Q: The target is a PepSY domain-containing protein from Hyphomicrobiales: MSHERIKLSGRIVHVFAHRFVVQTAKGAVLADLTPHGADLVKLRIGADVNLEGEMKPSELKVTRFVCDDDSVTIEHKKKPDHAHHEPADPTTAVDAARAAGFEPTGTPRRKPKHFELEGRRNGQDYELHVELDGRIRKARLVGDDHEAA

The starting design is a 69-residue minibinder: SLMEGFSPEQKELAERFRAFLREVVGDPARAEREFRVALAILAVALERGTPESFRRILEDNMEDWLAQQ

The predicted pose of the binder on its target:
């Protein structure tokens, strides 16, 4: 039991990441598209939509999204219990830091979806967050300023 | 006030999420707007689900938000 498949209609009133709230005749429903599904649709606040999916206790897992006569089928995959570590080469983070002018110090630390590492630039120490594809997301100054060189 | 129905534990988790958004977004005004939208979503989850769903949805969204932007 527990897998209730439903259809509902309503208006999008909030959007955050891959989730949105749809206001229906029976009240507000939280809906989840998955990150992949969110790339396949355009979520517009105020748009009227028709949804199909599985109702879980807190949210609708959307499997079909219909807006403006466009219909998209969305597949949900079970999210890993443990932080899923996709294969990723830590030298990607080192290379990205060097390309941005930092000299990496120490070994990058792997997090579920990014690397954290320290780097030095212009005599100052930074903490870097580098995404698995090599984009530097954050560079925060954390060390004392040094004398010039 | 969207946080009025939150338990003390849920308020603490929400404040950690606010700090996360301020860290990631950079612009304080934008971070606050994103936070308020996230709270609206979590309030809907609370009305229909369980306190455990609150933590799961918050942590899931935080990880996915970081991975995307």
């Amino acid at each position: 039991m527990s897998h209730e498949r439903i259809k509902l209609s309503g208006r999008i009133v909030h959007v955050f990441a891959h989730r949105f709230v749809v206001q229906t005749a029976k009240g507000a429903v939280l809906a989840d598209l998955t990150p992949h599904g969110a790339d396949l649709v355009k979520l517009r606040i105020g748009a009227d939509v028709n949804l199909e999916g599985e109702m879980k206790p807190s949210e609708l897992k959307v499997t079909r999204f219909v807006c403006d006569d466009d219909s998209v089928t969305i597949e949900h995959k079970k999210k890993p219990d443990h932080a899923h570590h996709e294969p990723a080469d830590p030298t990607t983070a080192v290379d990205a830091a060097r390309a941005a002018g930092f000299e990496p110090t120490g070994t990058p630390r792997r997090k579920p979806k990014h690397f954290e590492l320290e780097g030095r630039r212009n005599g100052q120490d930074y903490e870097l967050h580098v995404e698995l594809d090599g984009r530097i997301r954050k560079a925060r100054l954390v060390g004392d300023d040094h004398e010039a060189a | 006030s969207l946080m009025e129905g939150f338990s003390p534990e849920q308020k603490e988790l929400a404040e950690r999420f606010r700090a996360f958004l301020r860290e990631v977004v950079g612009d304080p005004a934008r971070a606050e707007r994103e936070f308020r939208v996230a709270l609206a979503i979590l309030a809907v989850a609370l009305e229909r689900g369980t306190p455990e769903s609150f933590r799961r949805i918050l942590e899931d969204n935080m990880e996915d938000w970081l991975a995307q932007q």

How does it sit?

A: Binder helix 2 lies across the target's strands, against F16, V21 and L30, while helix 3 meets target H18, R19 and E59. Every structure here is predicted, and every binding outcome is inferred from those structures, not measured.

Q: Binder A45, in helix 2, grazes target L30 and S58. Does binding rise after A45->S?

A: No, it is predicted to fall. No reliable pose emerges, but a hydroxyl may be unwelcome beside the nonpolar L30.

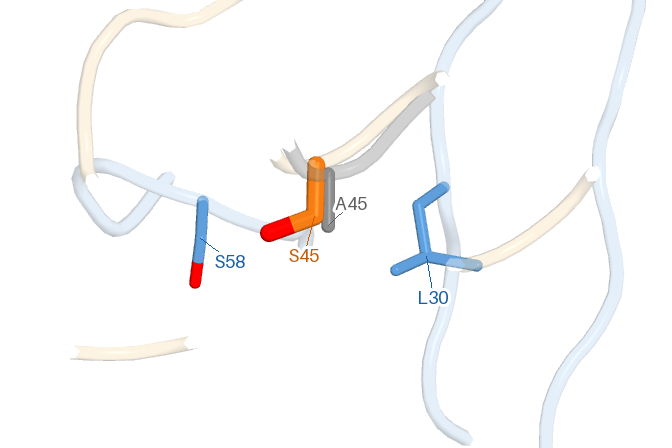
A45->S near target L30 and S58, with the old side chain gray, the new one orange and target residues blue. Only one of the repeated predictions is pictured each time, with dashes for its possible hydrogen bonds; some don't hold up in repeat predictions, and the text doesn't count them.

Q: Binder D64, in helix 3, hydrogen-bonds to target H18 and rests against P35. Verdict on D64->L?

A: Strongly detrimental in the prediction, with no dependable placement. Leucine cannot make that hydrogen bond and may be too bulky here.

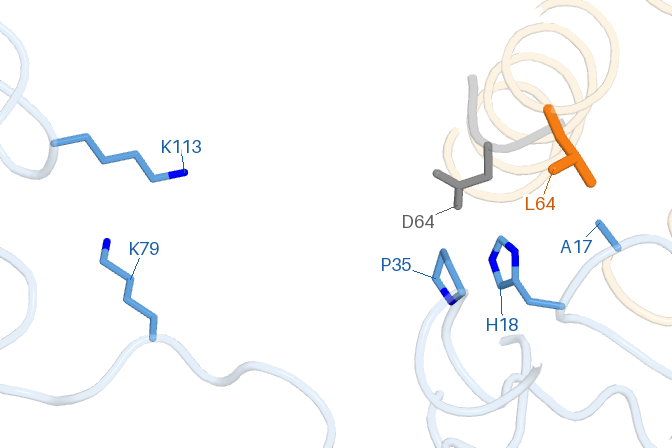
D64->L near target A17, H18 and P35.

Q: Binder A38, in helix 2, sits against target F16. Does A38->E weaken binding?

A: Yes, predicted binding drops sharply. The pose is uncertain, but a longer, charged side chain probably fits poorly against the aromatic ring.

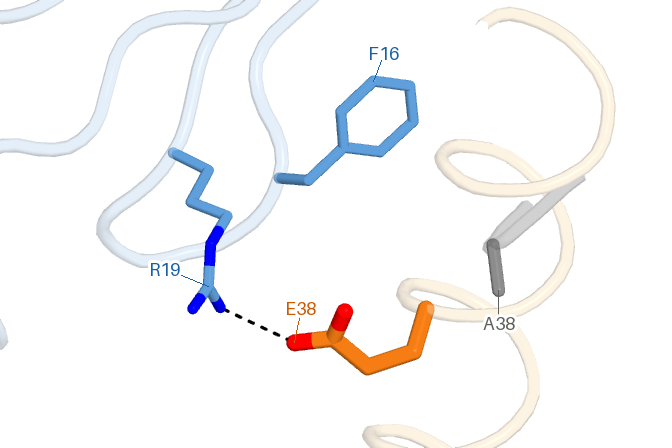
A38->E beside target F16 and R19.

Q: Binder R48, in helix 2, brushes target V29, P57 and S58. Is the R48->T design a stronger or weaker binder than the baseline?

A: A much weaker one, as modelled, without a settled pose. Such light contacts hardly explain the loss, though threonine's shorter reach and poorer fit in helices could contribute.

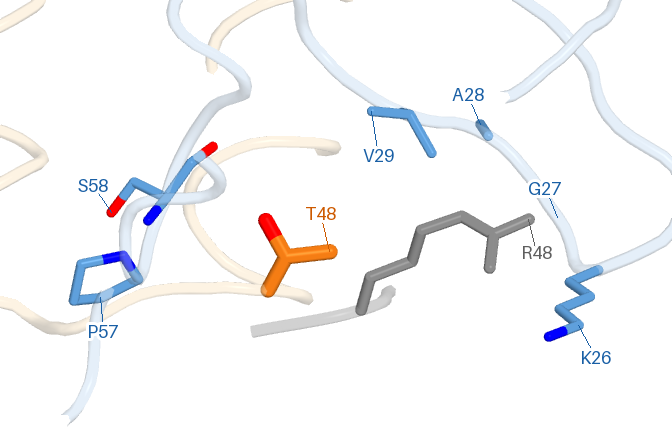
R48->T near target V29, P57 and S58.

Q: Binder I57, in helix 3, leans on target R19 and E59. I57->L: good idea or bad?

A: Bad; expected binding drops, and the placement is unclear. Both residues are hydrophobic and equal in size, so the branching likely matters.

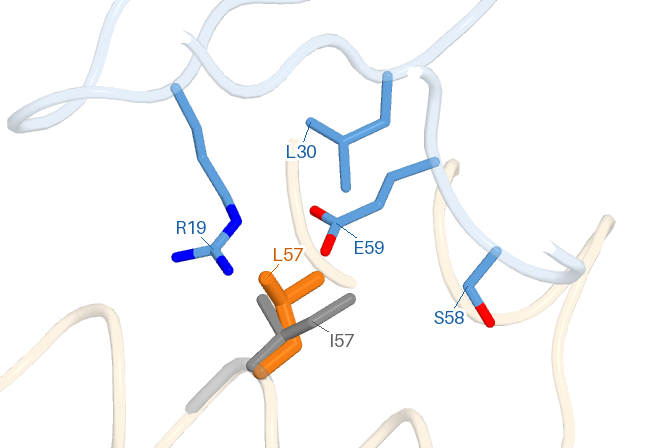
I57->L laid onto the baseline pose, near target R19, L30 and E59.

Q: Binder D60, in helix 3, forms salt bridges with target R19 and K79 and a hydrogen bond with H18. Does D60->L make the binder stick better?

A: No, computed binding is far worse, and no trustworthy pose results. Leucine can make none of those bonds, which probably accounts for it.

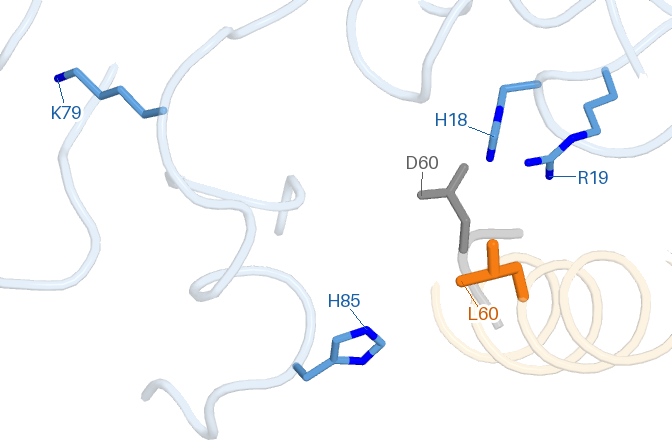
D60->L among target H18, R19 and K79.

Q: Binder V44, in helix 2, nestles against target V21, A28, V29 and L30. Does binding rise after V44->M?

A: No, it is predicted to fall steeply. The new contacts are uncertain; methionine may overfill a patch that suits compact valine.

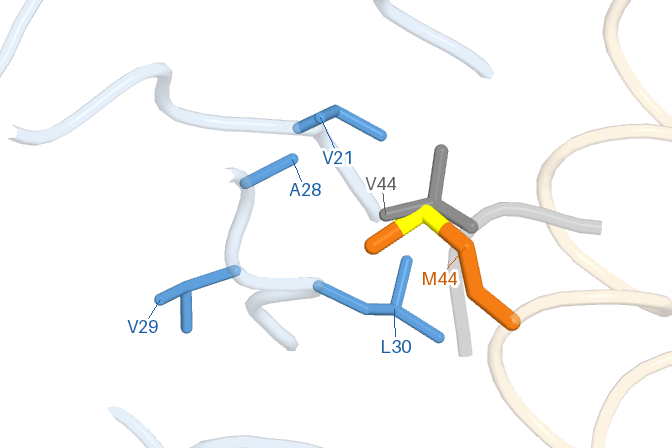
V44->M with target V21, A28, V29 and L30.

Q: Binder S53, in helix 3, hydrogen-bonds to target S58. Verdict on S53->Y?

A: Detrimental, by prediction, with no convincing pose. The large ring probably cannot preserve serine's close approach to that target loop.

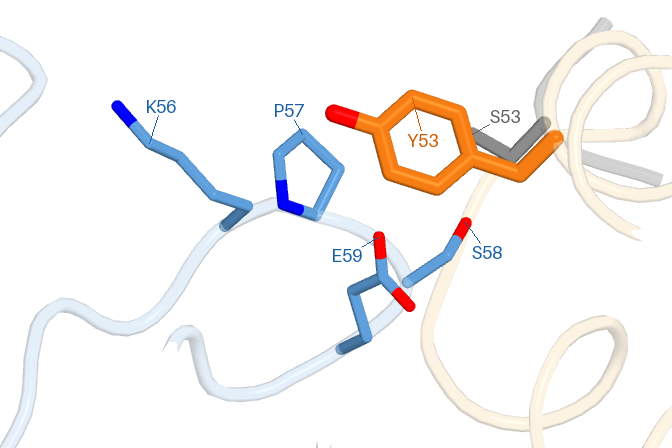
S53->Y laid onto the baseline pose, near target P57, S58 and E59.

Q: Back at binder A45, lightly touching target L30 and S58, does A45->E weaken binding?

A: Yes, severely in the model, leaving the pose unresolved. With serine also losing, this spot appears to prefer something small and nonpolar, and nearby target E59 may repel glutamate.

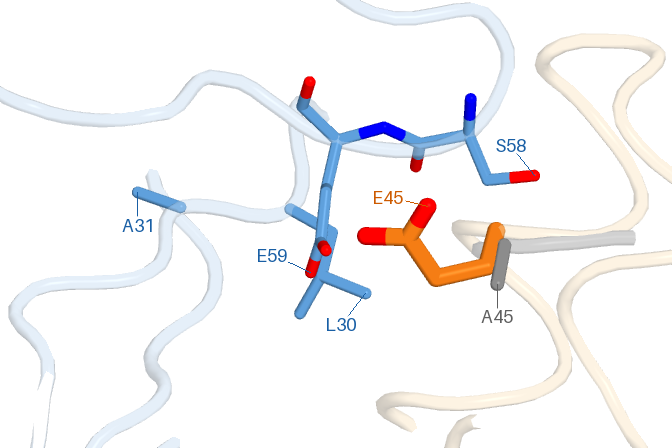
A45->E laid onto the baseline pose, near target L30, S58 and E59.

Q: Binder D64 still contacts target H18 and P35. Is the D64->A design stronger or weaker?

A: A far stronger predicted binder, and it becomes the baseline. Alanine only skims target A17 and H18, while binder I41 gains contact with target F20. Since leucine also removes the charge and hydrogen bond yet loses, small size is the likely advantage, perhaps letting the helices settle better.

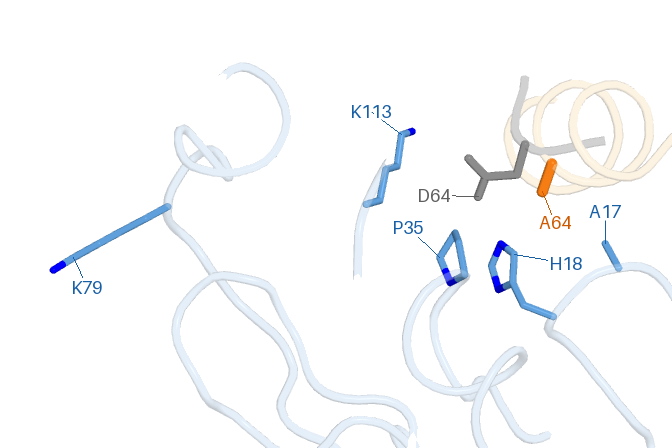
D64->A near target A17, H18 and P35.

Q: In this baseline, binder R48 grazes target M55 and P57. R48->Q: good idea or bad?

A: Bad; predicted binding drops. Glutamine hydrogen-bonds to the target backbone at L30 and S58 and rests on S58, so the contacts don't explain the loss. Both replacements here give up arginine's length and positive charge, either of which may matter.

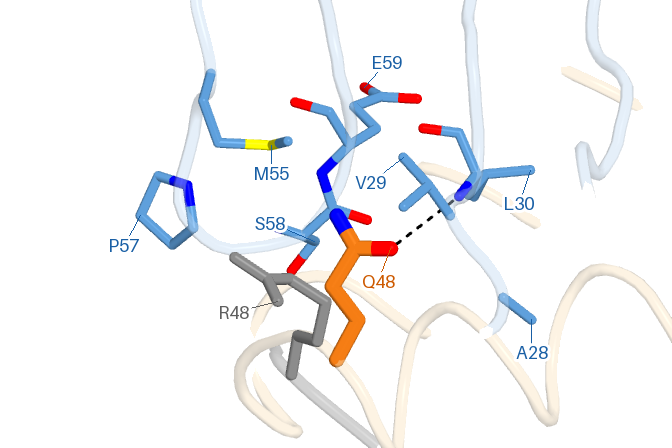
R48->Q near target L30, P57 and S58, with the old binder laid onto the new pose.

Q: Binder V37, in helix 2, touches target F16. Does V37->M make the binder stick better?

A: No, modelled binding worsens. Methionine lies against target H14 instead, and binder I41 also trades F16 for H14. Less hydrophobic cover on F16 is a plausible cause.

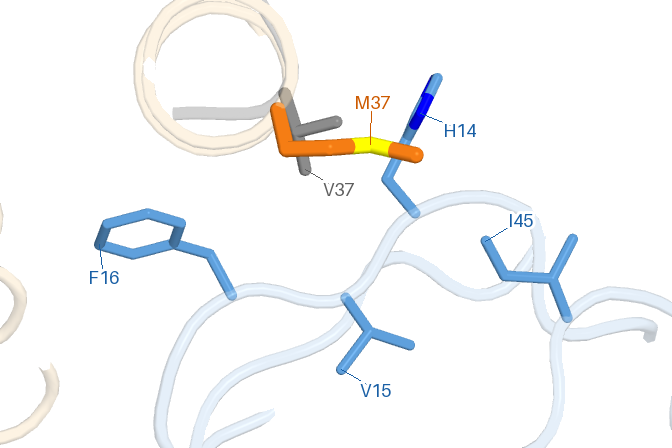
V37->M near target H14, F16 and I45.

Q: Binder W65, in helix 3, also lies against target F16. Does binding rise after W65->F?

A: Yes, predicted binding rises, and the swap joins the baseline. Phenylalanine keeps the F16 contact and binder L21 now reaches that ring too, although binder I41 loses target F20. The smaller aromatic may allow closer packing around F16.

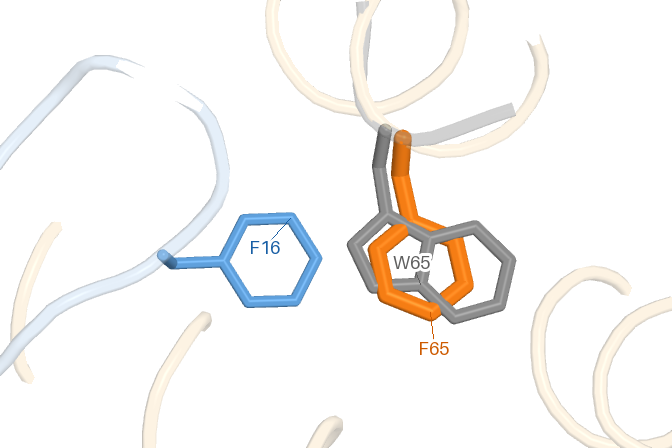
W65->F beside target F16, with the old binder laid onto the new pose.

Q: Binder Q68, near the end of helix 3, brushes target A17 and H18. Verdict on Q68->K?

A: Detrimental, as computed. Lysine finds no lasting target contact. It may add positive charge without a partner, though the contacts say little.

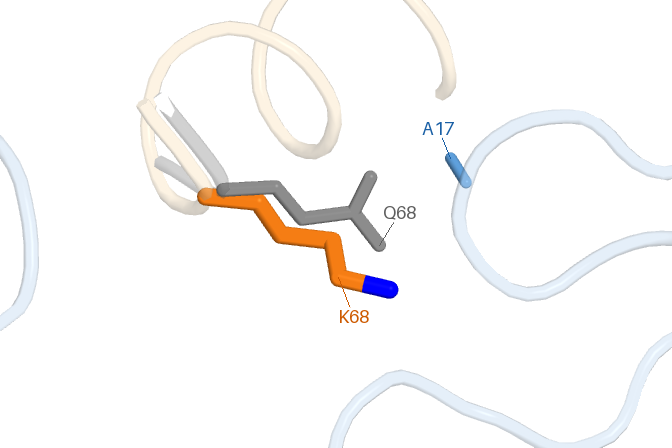
Q68->K near target A17, with the old binder laid onto the new pose.

Q: Returning to binder V37, against target F16, does V37->H weaken binding?

A: No, it is predicted to strengthen it, and the swap carries forward. Histidine hydrogen-bonds to target H14 and touches I45. Binder E34 picks up target F16, and binder I41 adds target R19. Methionine also meets H14, so histidine's advantage may be the hydrogen bond, together with F16 staying covered.

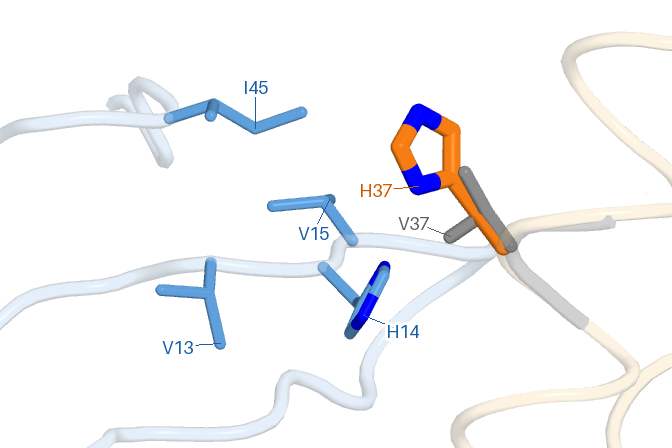
V37->H near target H14 and I45, with the old binder laid onto the new pose.

Q: Binder E63, in helix 3, now hydrogen-bonds to target H85. Is the E63->D design stronger or weaker?

A: Neither; predicted binding is about equal, so the baseline stays. The shorter aspartate has no stable contact and the pose shifts, separating binder E23, M62 and L66 from target R98, P90 and T107, respectively. Those contacts may contribute little.

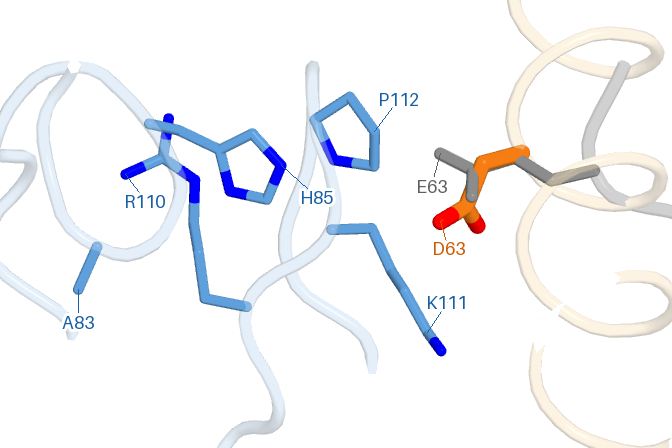
E63->D near target H85 and R110.

Q: Binder N61, in helix 3, touches target F16 and hydrogen-bonds to R19. N61->D: good idea or bad?

A: Neither, really. Expected binding holds steady, and the baseline keeps asparagine. Aspartate forms a salt bridge with target R19 and touches F16 and A17, while binder R56 gains a hydrogen bond to target S58. The same E23, M62 and L66 contacts are lost from the binder, possibly offsetting the gains.

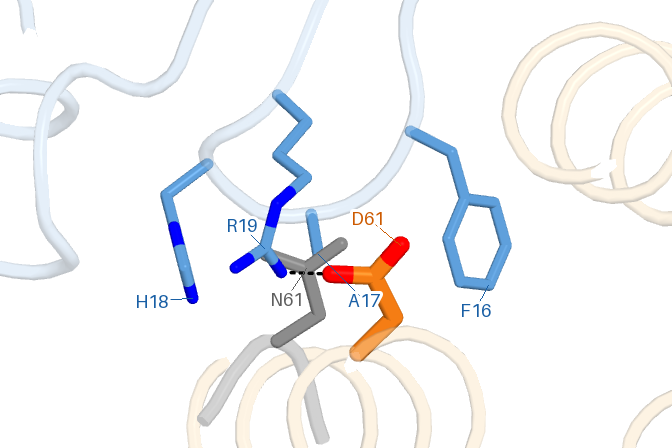
N61->D among target F16, A17 and R19.

Q: Binder Q68 still skims target A17 and H18. Does Q68->L make the binder stick better?

A: No, computed binding stays roughly level, and the swap is not kept. Leucine rests on target A17, probably too small a gain to matter, while binder R56 comes near the like-charged target K61.

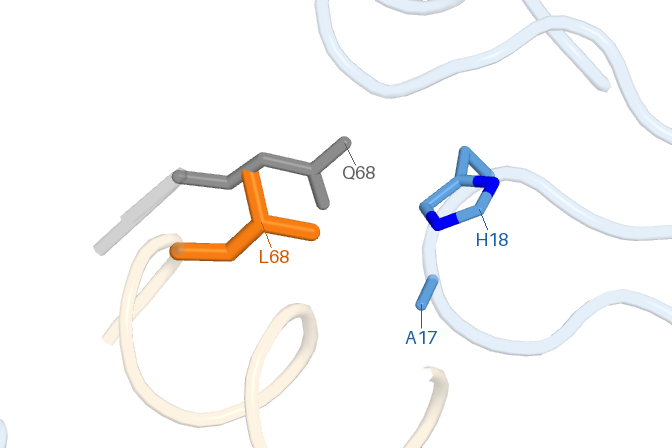
Q68->L beside target A17 and H18.

Q: Which design is best overall?

A: The one combining V37->H, D64->A and W65->F: SLMEGFSPEQKELAERFRAFLREVVGDPARAEREFRHALAILAVALERGTPESFRRILEDNMEAFLAQQ

It is predicted to bind far better than the start, with a confidently modelled interface.

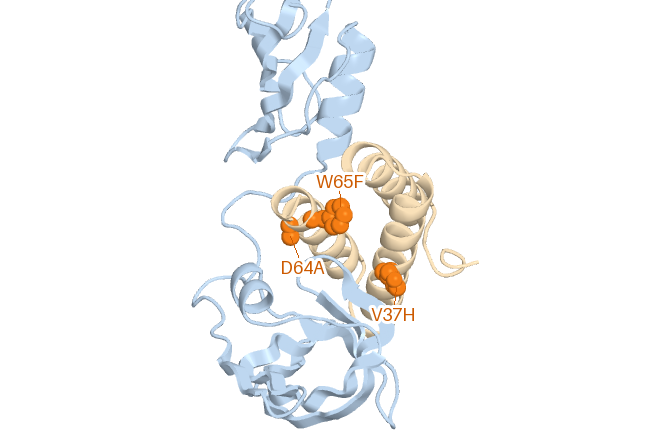
The whole final complex, target pale blue and binder pale orange, with binder H37, A64 and F65 as orange spheres.

Q: What does this target want from a binder?

A: The predictions favor a largely hydrophobic enclosure for target F16, built from binder F17, L21, A38, I41 and F65, with phenylalanine preferred to tryptophan at 65. Around target L30, they favor compact binder V44 and A45, with I57 resting on target R19.

Among the binder's polar residues, they favor acidic D60 facing target H18 and R19, asparagine or aspartate at 61, and histidine at 37 for a hydrogen bond to target H14. Binder position 64 does best with small alanine, and R48 and S53 are worth keeping, while 63 and 68 tolerate some change.

They disfavor polar or acidic replacements at binder 45, glutamate at 38, extra bulk at 44, 53 or 64, methionine at 37 and lysine at 68.